# Fitting a minibinder to an LRAT domain-containing protein

The site on this target, an LRAT domain-containing protein from Cyanobacteriota, mixes oily side chains and aromatic rings with acidic residues and polar loop backbone. A binder must cover the oily surface without cutting polar groups off from water and leaving them unpartnered.

Target sequence: MSLSLDQVEKTIEAIEHLADPLSKRYGRLLNWQNPPEPFWHYGIGVSDVHIFDTGSGLCLFERKEAKFVLGIDQIAFAPKQTIERLKQALYVFASWEYNFVGWNCEHLGRLIATDQPRCYQSNLIWWLCDMTPEGDHKTAHQIFRDYLENVDPSLTR

Starting minibinder, 63 residues: SEAEWVLRTFDQMQDAIRRAWAAHPGASRRLRRRLREAERLVDRWDRRYRRYVREQERLRRRQ

The predicted pose of the binder on its target:
Amino acid sequence: MSLSLDQVEKTIEAIEHLADPLSKRYGRLLNWQNPPEPFWHYGIGVSDVHIFDTGSGLCLFERKEAKFVLGIDQIAFAPKQTIERLKQALYVFASWEYNFVGWNCEHLGRLIATDQPRCYQSNLIWWLCDMTPEGDHKTAHQIFRDYLENVDPSLTR
Amino acid sequence: SEAEWVLRTFDQMQDAIRRAWAAHPGASRRLRRRLREAERLVDRWDRRYRRYVREQERLRRRQ
Repeated sequence: MSLSLDQVEKTIEAIEHLADPLSKRYGRLLNWQNPPEPFWHYGIGVSDVHIFDTGSGLCLFERKEAKFVLGIDQIAFAPKQTIERLKQALYVFASWEYNFVGWNCEHLGRLIATDQPRCYQSNLIWWLCDMTPEGDHKTAHQIFRDYLENVDPSLTR
Repeated sequence: SEAEWVLRTFDQMQDAIRRAWAAHPGASRRLRRRLREAERLVDRWDRRYRRYVREQERLRRRQ
């Protein structure tokens, strides 16, 4: 899951090339299931067709059957801001090690779209993730806010 | 692969539960119950998924 700076920049170029600001999915937090897995995958919509997977791959892929994450309208950034936050998150988190309990696709996806790196997938998963004493998601929140305040404060709240 | 990622995720959850047990040797009755429930649930997910993977491999071999 580690991306070099060159790979990060190429990924950002791909997002910009594929982006469709007229799509209802653009800059929106999405999730989907891959049965028989018992958990959800998360990503940021780039167009009607492409989603940026905020999981272990940190890659663009085609996903037709993703759904909008509900209940975040009051805290979600505007779509354009979310896409800009996604690009900045790649510089910050591309080298981070995926850990479902402390740092997973939902944590990163929610951090980007809402500034709240939480995992709500189930009562079991939720309390276990939140119980992690030094969960990467809490460190990630602070690092990302500090980074954005330095490079573009308009991407913070 | 997808299967490897899923099985690694279950391992991570089991490790987190083991660490929680180790960190709370005087755990309350409520916390102990929740940890046991979590252990049982993750074990069920792991067993069910491994059965699925084995079945998919058998179907691929029977062409």

All structures and changes in binding here come from computation, not measurement. Each variant is made from, and compared with, the best design so far, called the template.

## Y49E

How does Y49E affect the bound state?

Result: The bound state is predicted to be greatly destabilised. Tyr49, on the binder's second helix, rests against the target's Pro36, and the variant has no reliable modelled placement. An aromatic ring suits proline's nonpolar face, which charged glutamate probably covers poorly. The starting design remains the template.

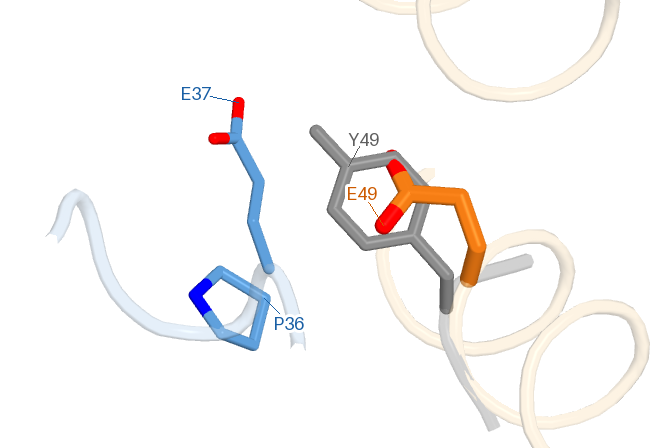
Y49E beside target Pro36 and Glu37, with the old side chain gray, the new one orange and target residues blue. Dashes in these pictures mark polar contacts in a single prediction; only those that persist from model to model count as bonds in the text.

## W5L and F10D

Is the variant with W5L and F10D worse at binding than the template?

Result: Yes, it is predicted to be far worse. On the binder's first helix, Trp5 meets target Phe39, His41 and Tyr98 and hydrogen-bonds to Ser56, while binder Phe10 covers target Pro38 and Phe39. The variant cannot be placed confidently. Burying aspartate against nonpolar rings may be costly, but the two effects cannot be separated.

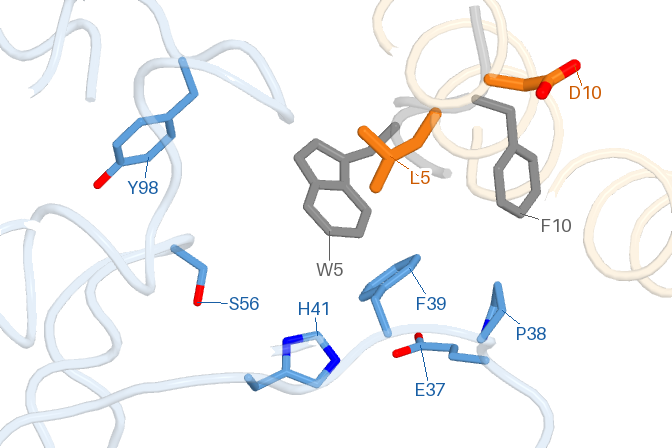
W5L and F10D near target Pro38, Phe39, His41, Ser56 and Tyr98.

## H24N

Does H24N tend to improve or spoil binding?

Result: It seems to do neither in the prediction. His24, in a binder loop, only grazes target Met131, and asparagine does the same. So marginal a contact probably contributes little, and the template keeps histidine.

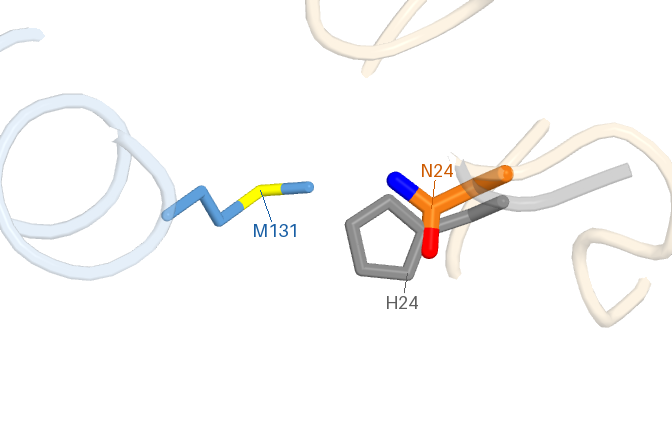
H24N beside target Met131.

## E2Q and V6R

Do E2Q and V6R undermine what the template already does well?

Result: Yes, they severely undermine predicted binding. On the binder's first helix, Glu2 lies near the target's similarly charged Glu37, and binder Val6 rests against that same residue. Removing an acid and adding a base looks electrostatically attractive, yet no dependable complex emerges. Arginine may be too bulky for valine's place, though it is not tested alone.

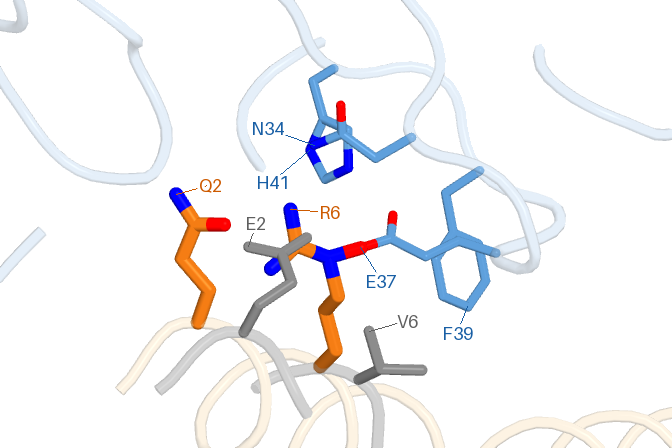
E2Q and V6R near target Asn34, Glu37, Phe39 and His41.

## V6R and W45V

Do V6R and W45V favour or disfavour binding?

Result: They strongly disfavour computed binding. Besides changing the residue against target Glu37, the pair removes Trp45, which reaches from the binder's second helix to target Pro38, Leu124 and Ile125. The variant's placement is uncertain. Valine probably cannot span that surface, and V6R, now part of two large setbacks, is also suspect.

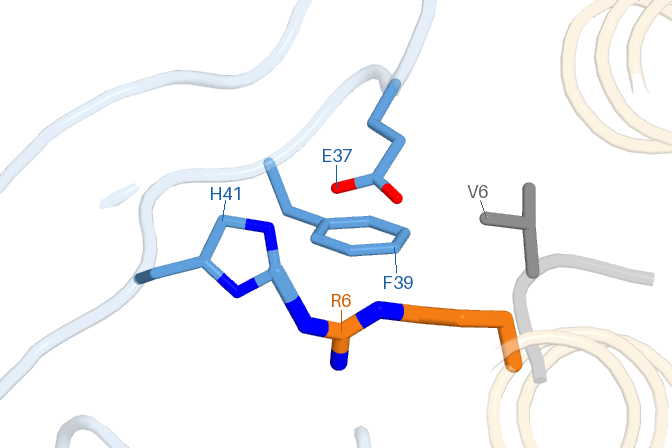
V6R near target Glu37, Phe39 and His41.

## T9R and L41A

What do T9R and L41A do to the interaction?

Result: They loosen the modelled interaction. On the binder's first helix, Arg9 retains threonine's contacts with target Phe39 and Phe100. On the second, Ala41 loses leucine's hold on target Leu124. Binder Trp5 also parts from target Tyr98, and binder Met13 from target Ile125. Thinner packing plausibly explains the decline, with either replacement potentially responsible.

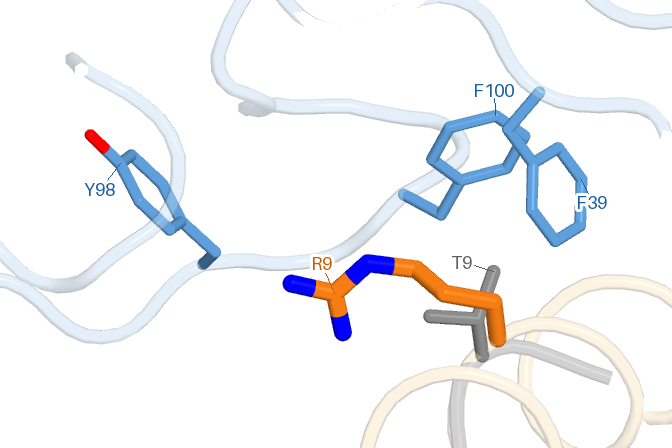
T9R near target Phe39, Tyr98 and Phe100.

## W45F

What is the impact of W45F on the bound state?

Result: The computed bound state is destabilised. Binder Trp45 bridges Pro38 in a target loop and Leu124 and Ile125 in a target helix. With phenylalanine, the binder finds no trustworthy position. This lone replacement suggests that an aromatic ring is not enough here, and that tryptophan's breadth matters.

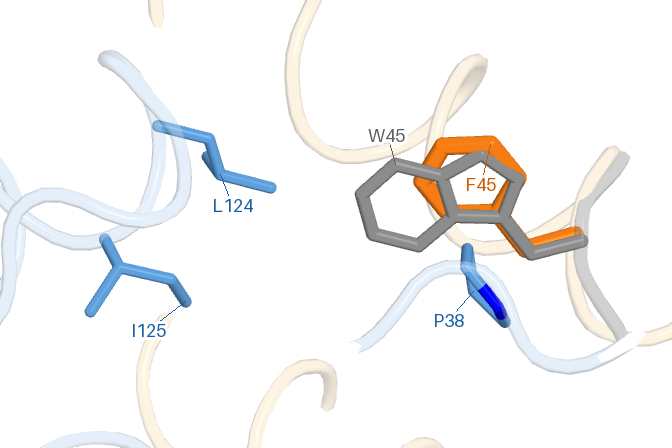
W45F near target Pro38, Leu124 and Ile125.

## R8K

Does the R8K variant bind less well than the template?

Result: No, they are predicted to be comparable. Neither arginine nor lysine at this position on the binder's first helix makes lasting contact with the target, and both are positive. The template keeps Arg8.

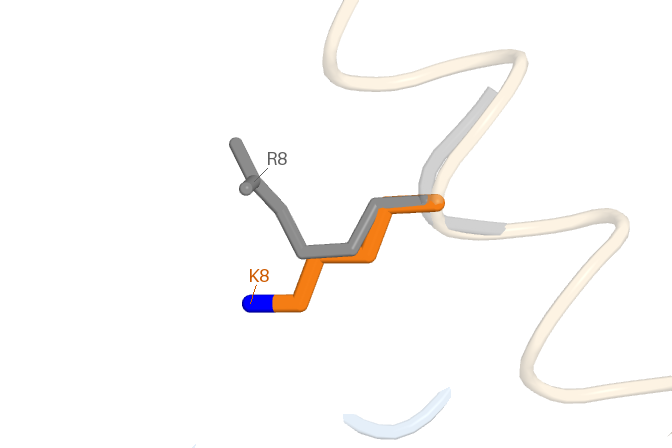
R8K, with no target residue close enough to be drawn.

## W5I and Q12A

Do W5I and Q12A tend to improve or spoil binding?

Result: They tend to spoil predicted binding. Gln12, on the binder's first helix, lies against target Asn99 and hydrogen-bonds to the backbone of target Phe100. Alanine's side chain cannot make that bond, and isoleucine lacks the broad ring of binder Trp5. The new contacts are too uncertain to read, and either loss could matter.

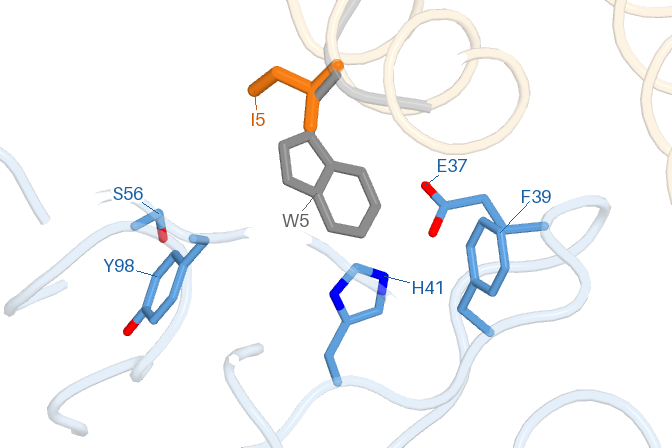
W5I near target Phe39, His41, Ser56 and Tyr98.

## W5N

Does W5N undermine the template's hold on the target?

Result: No, it keeps pace in the prediction. Binder Asn5 retains none of tryptophan's steady contacts with target Phe39, His41, Ser56 and Tyr98, while binder His24 settles against target Met131. These contacts do not readily explain the tolerance. Trp5 appears dispensable, which shifts suspicion towards F10D and Q12A in the earlier pairs without proving either responsible. The template keeps tryptophan.

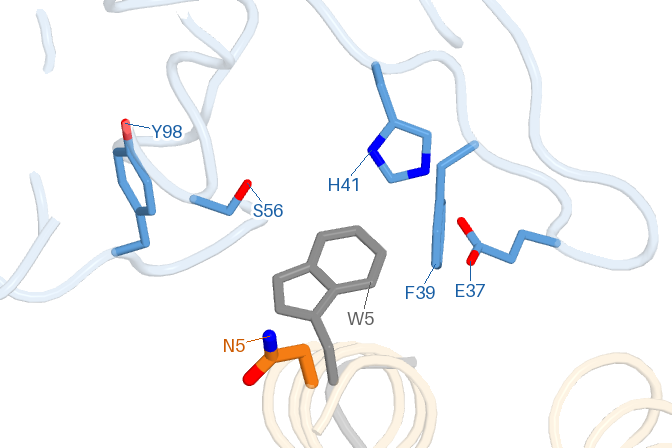
W5N near target Phe39, His41, Ser56 and Tyr98.

## F10Y and A20E

Is binding favoured or disfavoured by F10Y with A20E?

Result: Predicted binding is heavily disfavoured. On the binder's first helix, Phe10 lies on target Pro38 and Phe39, and binder Ala20 just brushes target Met131. The variant yields no convincing arrangement. Each replacement brings a polar group towards nonpolar surface, so either might carry a penalty for shedding water.

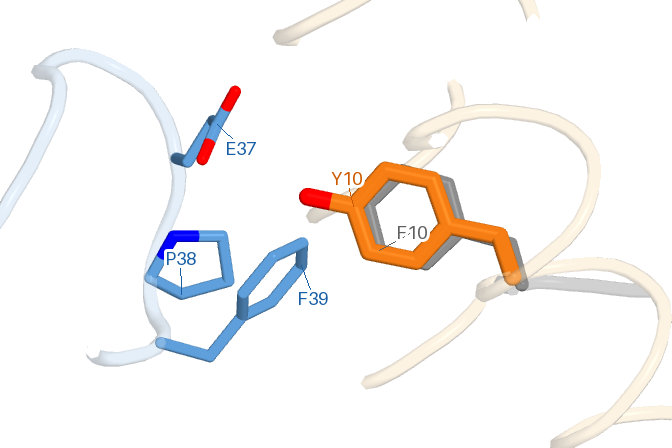
F10Y near target Glu37, Pro38 and Phe39.

## T9H

What does T9H do to the interaction?

Result: It tightens the modelled interaction. Binder His9 keeps threonine's contacts with target Phe39 and Phe100, and adds both packing and a hydrogen bond with target Tyr98. A compact ring with polar nitrogens seems well suited to this aromatic cluster. Elsewhere, binder His24 gains contact with target Met131, while binder Phe10 loses target Phe39. This variant becomes the template.

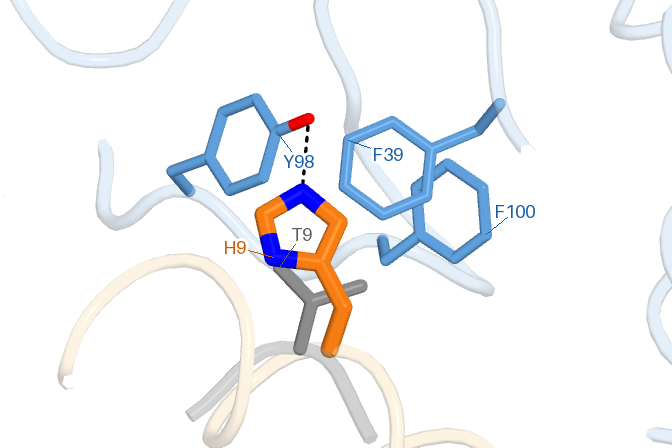
T9H near target Phe39, Tyr98 and Phe100.

## A20K and L35V

How do A20K and L35V affect the bound state?

Result: It is predicted to be greatly destabilised. In this template, binder Ala20 rests on target Met131. Lysine keeps that contact, hydrogen-bonds to the methionine's backbone and reaches target Trp127 and Leu128. However, Val35 on the binder's second helix only skims Trp127, where leucine sits firmly, and binder His24 and Leu31 both lose Met131. Partly buried charge or poorer packing may outweigh the new contacts, and neither replacement is kept.

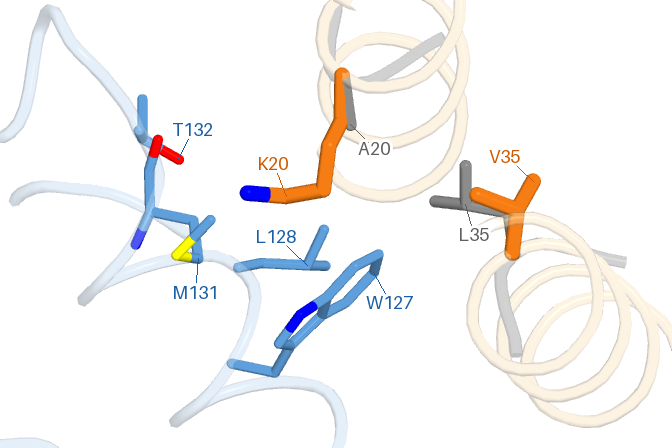
A20K and L35V near target Trp127, Leu128, Met131 and Thr132.

## A20I

Is the A20I variant worse at binding than the template?

Result: No, it is predicted to be better. Binder Ile20 lies against target Met131, as alanine does, but offers more nonpolar surface. Binder Met13 gains contact with target Leu128, although binder His24 and Leu31 lose Met131. Fuller hydrophobic packing is a plausible reason for the gain. A20I joins T9H in the template.

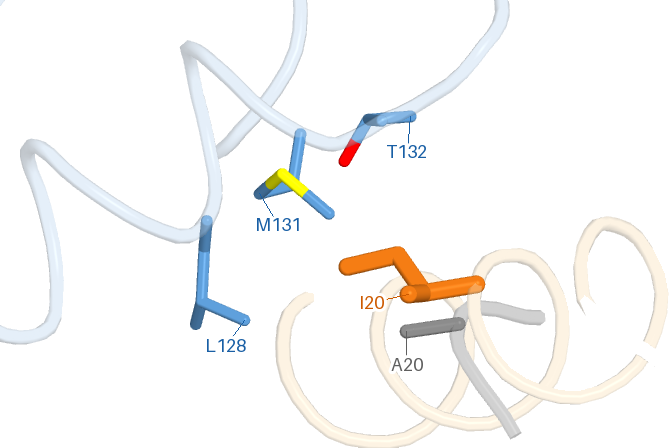
A20I near target Leu128, Met131 and Thr132.

## I20V and R34Y

Do I20V and R34Y tend to improve or spoil binding?

Result: They tend to spoil computed binding. Binder Val20 still meets target Met131, and Tyr34 on the binder's second helix rests on target Trp127 just as arginine does. The unchanged partners leave the decline unexplained. Valine may fill the space less well, but tyrosine could equally be the cause. The template stands.

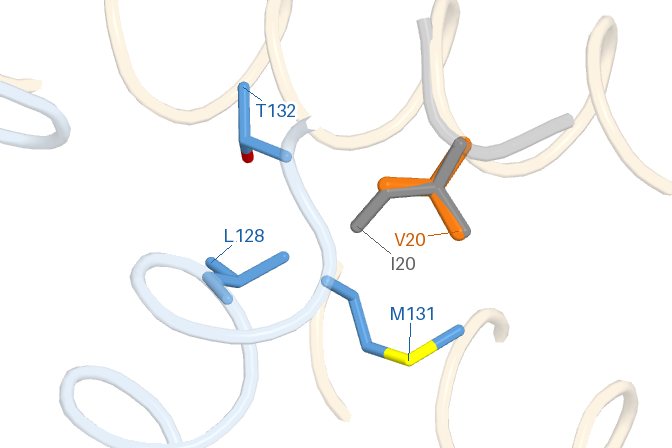
I20V near target Leu128, Met131 and Thr132.

## E2H and I17V

Do E2H and I17V undermine what the template does well?

Result: No, they are predicted to build on it. At binder position 2, histidine exchanges a likely repulsion from target Glu37 for a hydrogen bond to it. Further along the first helix, Val17 makes only glancing contact with target Leu128, which isoleucine covers, while binder Ile20 now reaches that leucine. Relief of the charge clash is the likelier explanation, though neither replacement is isolated. Both enter the template.

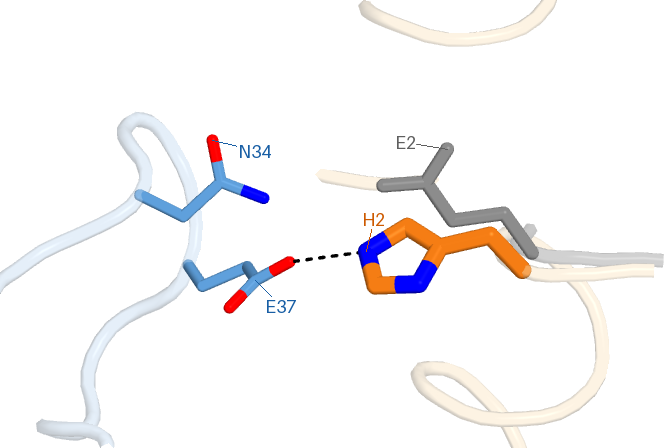
E2H near target Asn34 and Glu37.

## Y52R

Does Y52R favour or disfavour binding?

Result: It disfavours predicted binding. On the binder's second helix, Arg52 keeps tyrosine's contact with target Pro36, and binder Met13 even gains target Val101, so the contacts alone do not explain the loss. A flat ring may suit proline better than a flexible, charged chain does. Tyr52 stays.

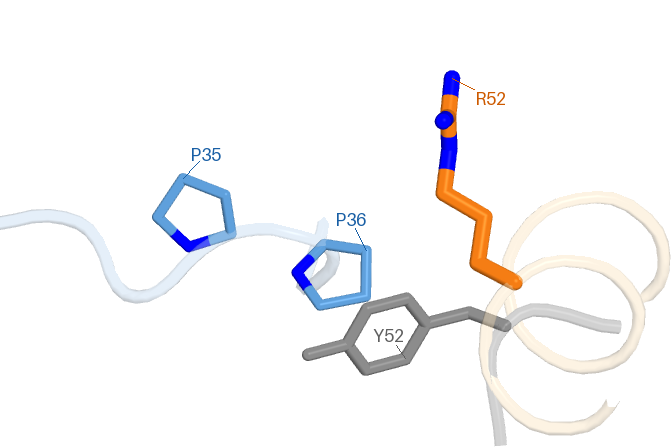
Y52R near target Pro35 and Pro36.

## The final design

The best design carries E2H, T9H, I17V and A20I. It is predicted to bind far better than the starting minibinder, and its interface is modelled with confidence.

Final sequence: SHAEWVLRHFDQMQDAVRRIWAAHPGASRRLRRRLREAERLVDRWDRRYRRYVREQERLRRRQ

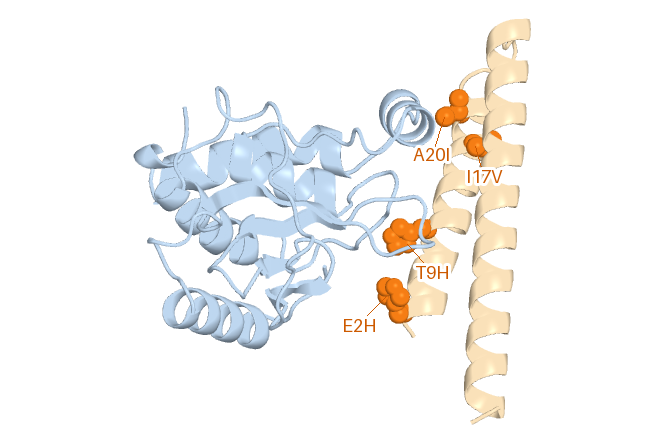
The whole final complex, with the target pale blue, the binder pale orange and the side chains that differ from the start as orange spheres.

## What this target wants from a binder

Along the target's loops, the predictions favour well-placed hydrogen-bonding side chains. Binder His9, among target Phe39, Tyr98 and Phe100, has the clearest support. Binder His2 beside target Glu37 and binder Gln12 against the target backbone fit the same pattern, although their evidence comes from paired replacements.

Elsewhere, the predictions favour nonpolar bulk and aromatic rings: binder Ile20 against target Leu128 and Met131, binder Trp45 across target Pro38, Leu124 and Ile125, and binder Tyr49 and Tyr52 on target Pro36. Paired variants suggest, less firmly, keeping the binder's Val6, Phe10, Leu35 and Leu41. Binder positions 5, 8 and 24 each tolerate the replacement tested alone, even though Trp5 looks well engaged.

The predictions argue against shrinking Trp45 or exchanging either proline-facing tyrosine for the charged residues tried. Charge at binder positions 6, 9, 10 and 20 also deserves caution, since every variant introducing it fares worse, though always alongside another replacement.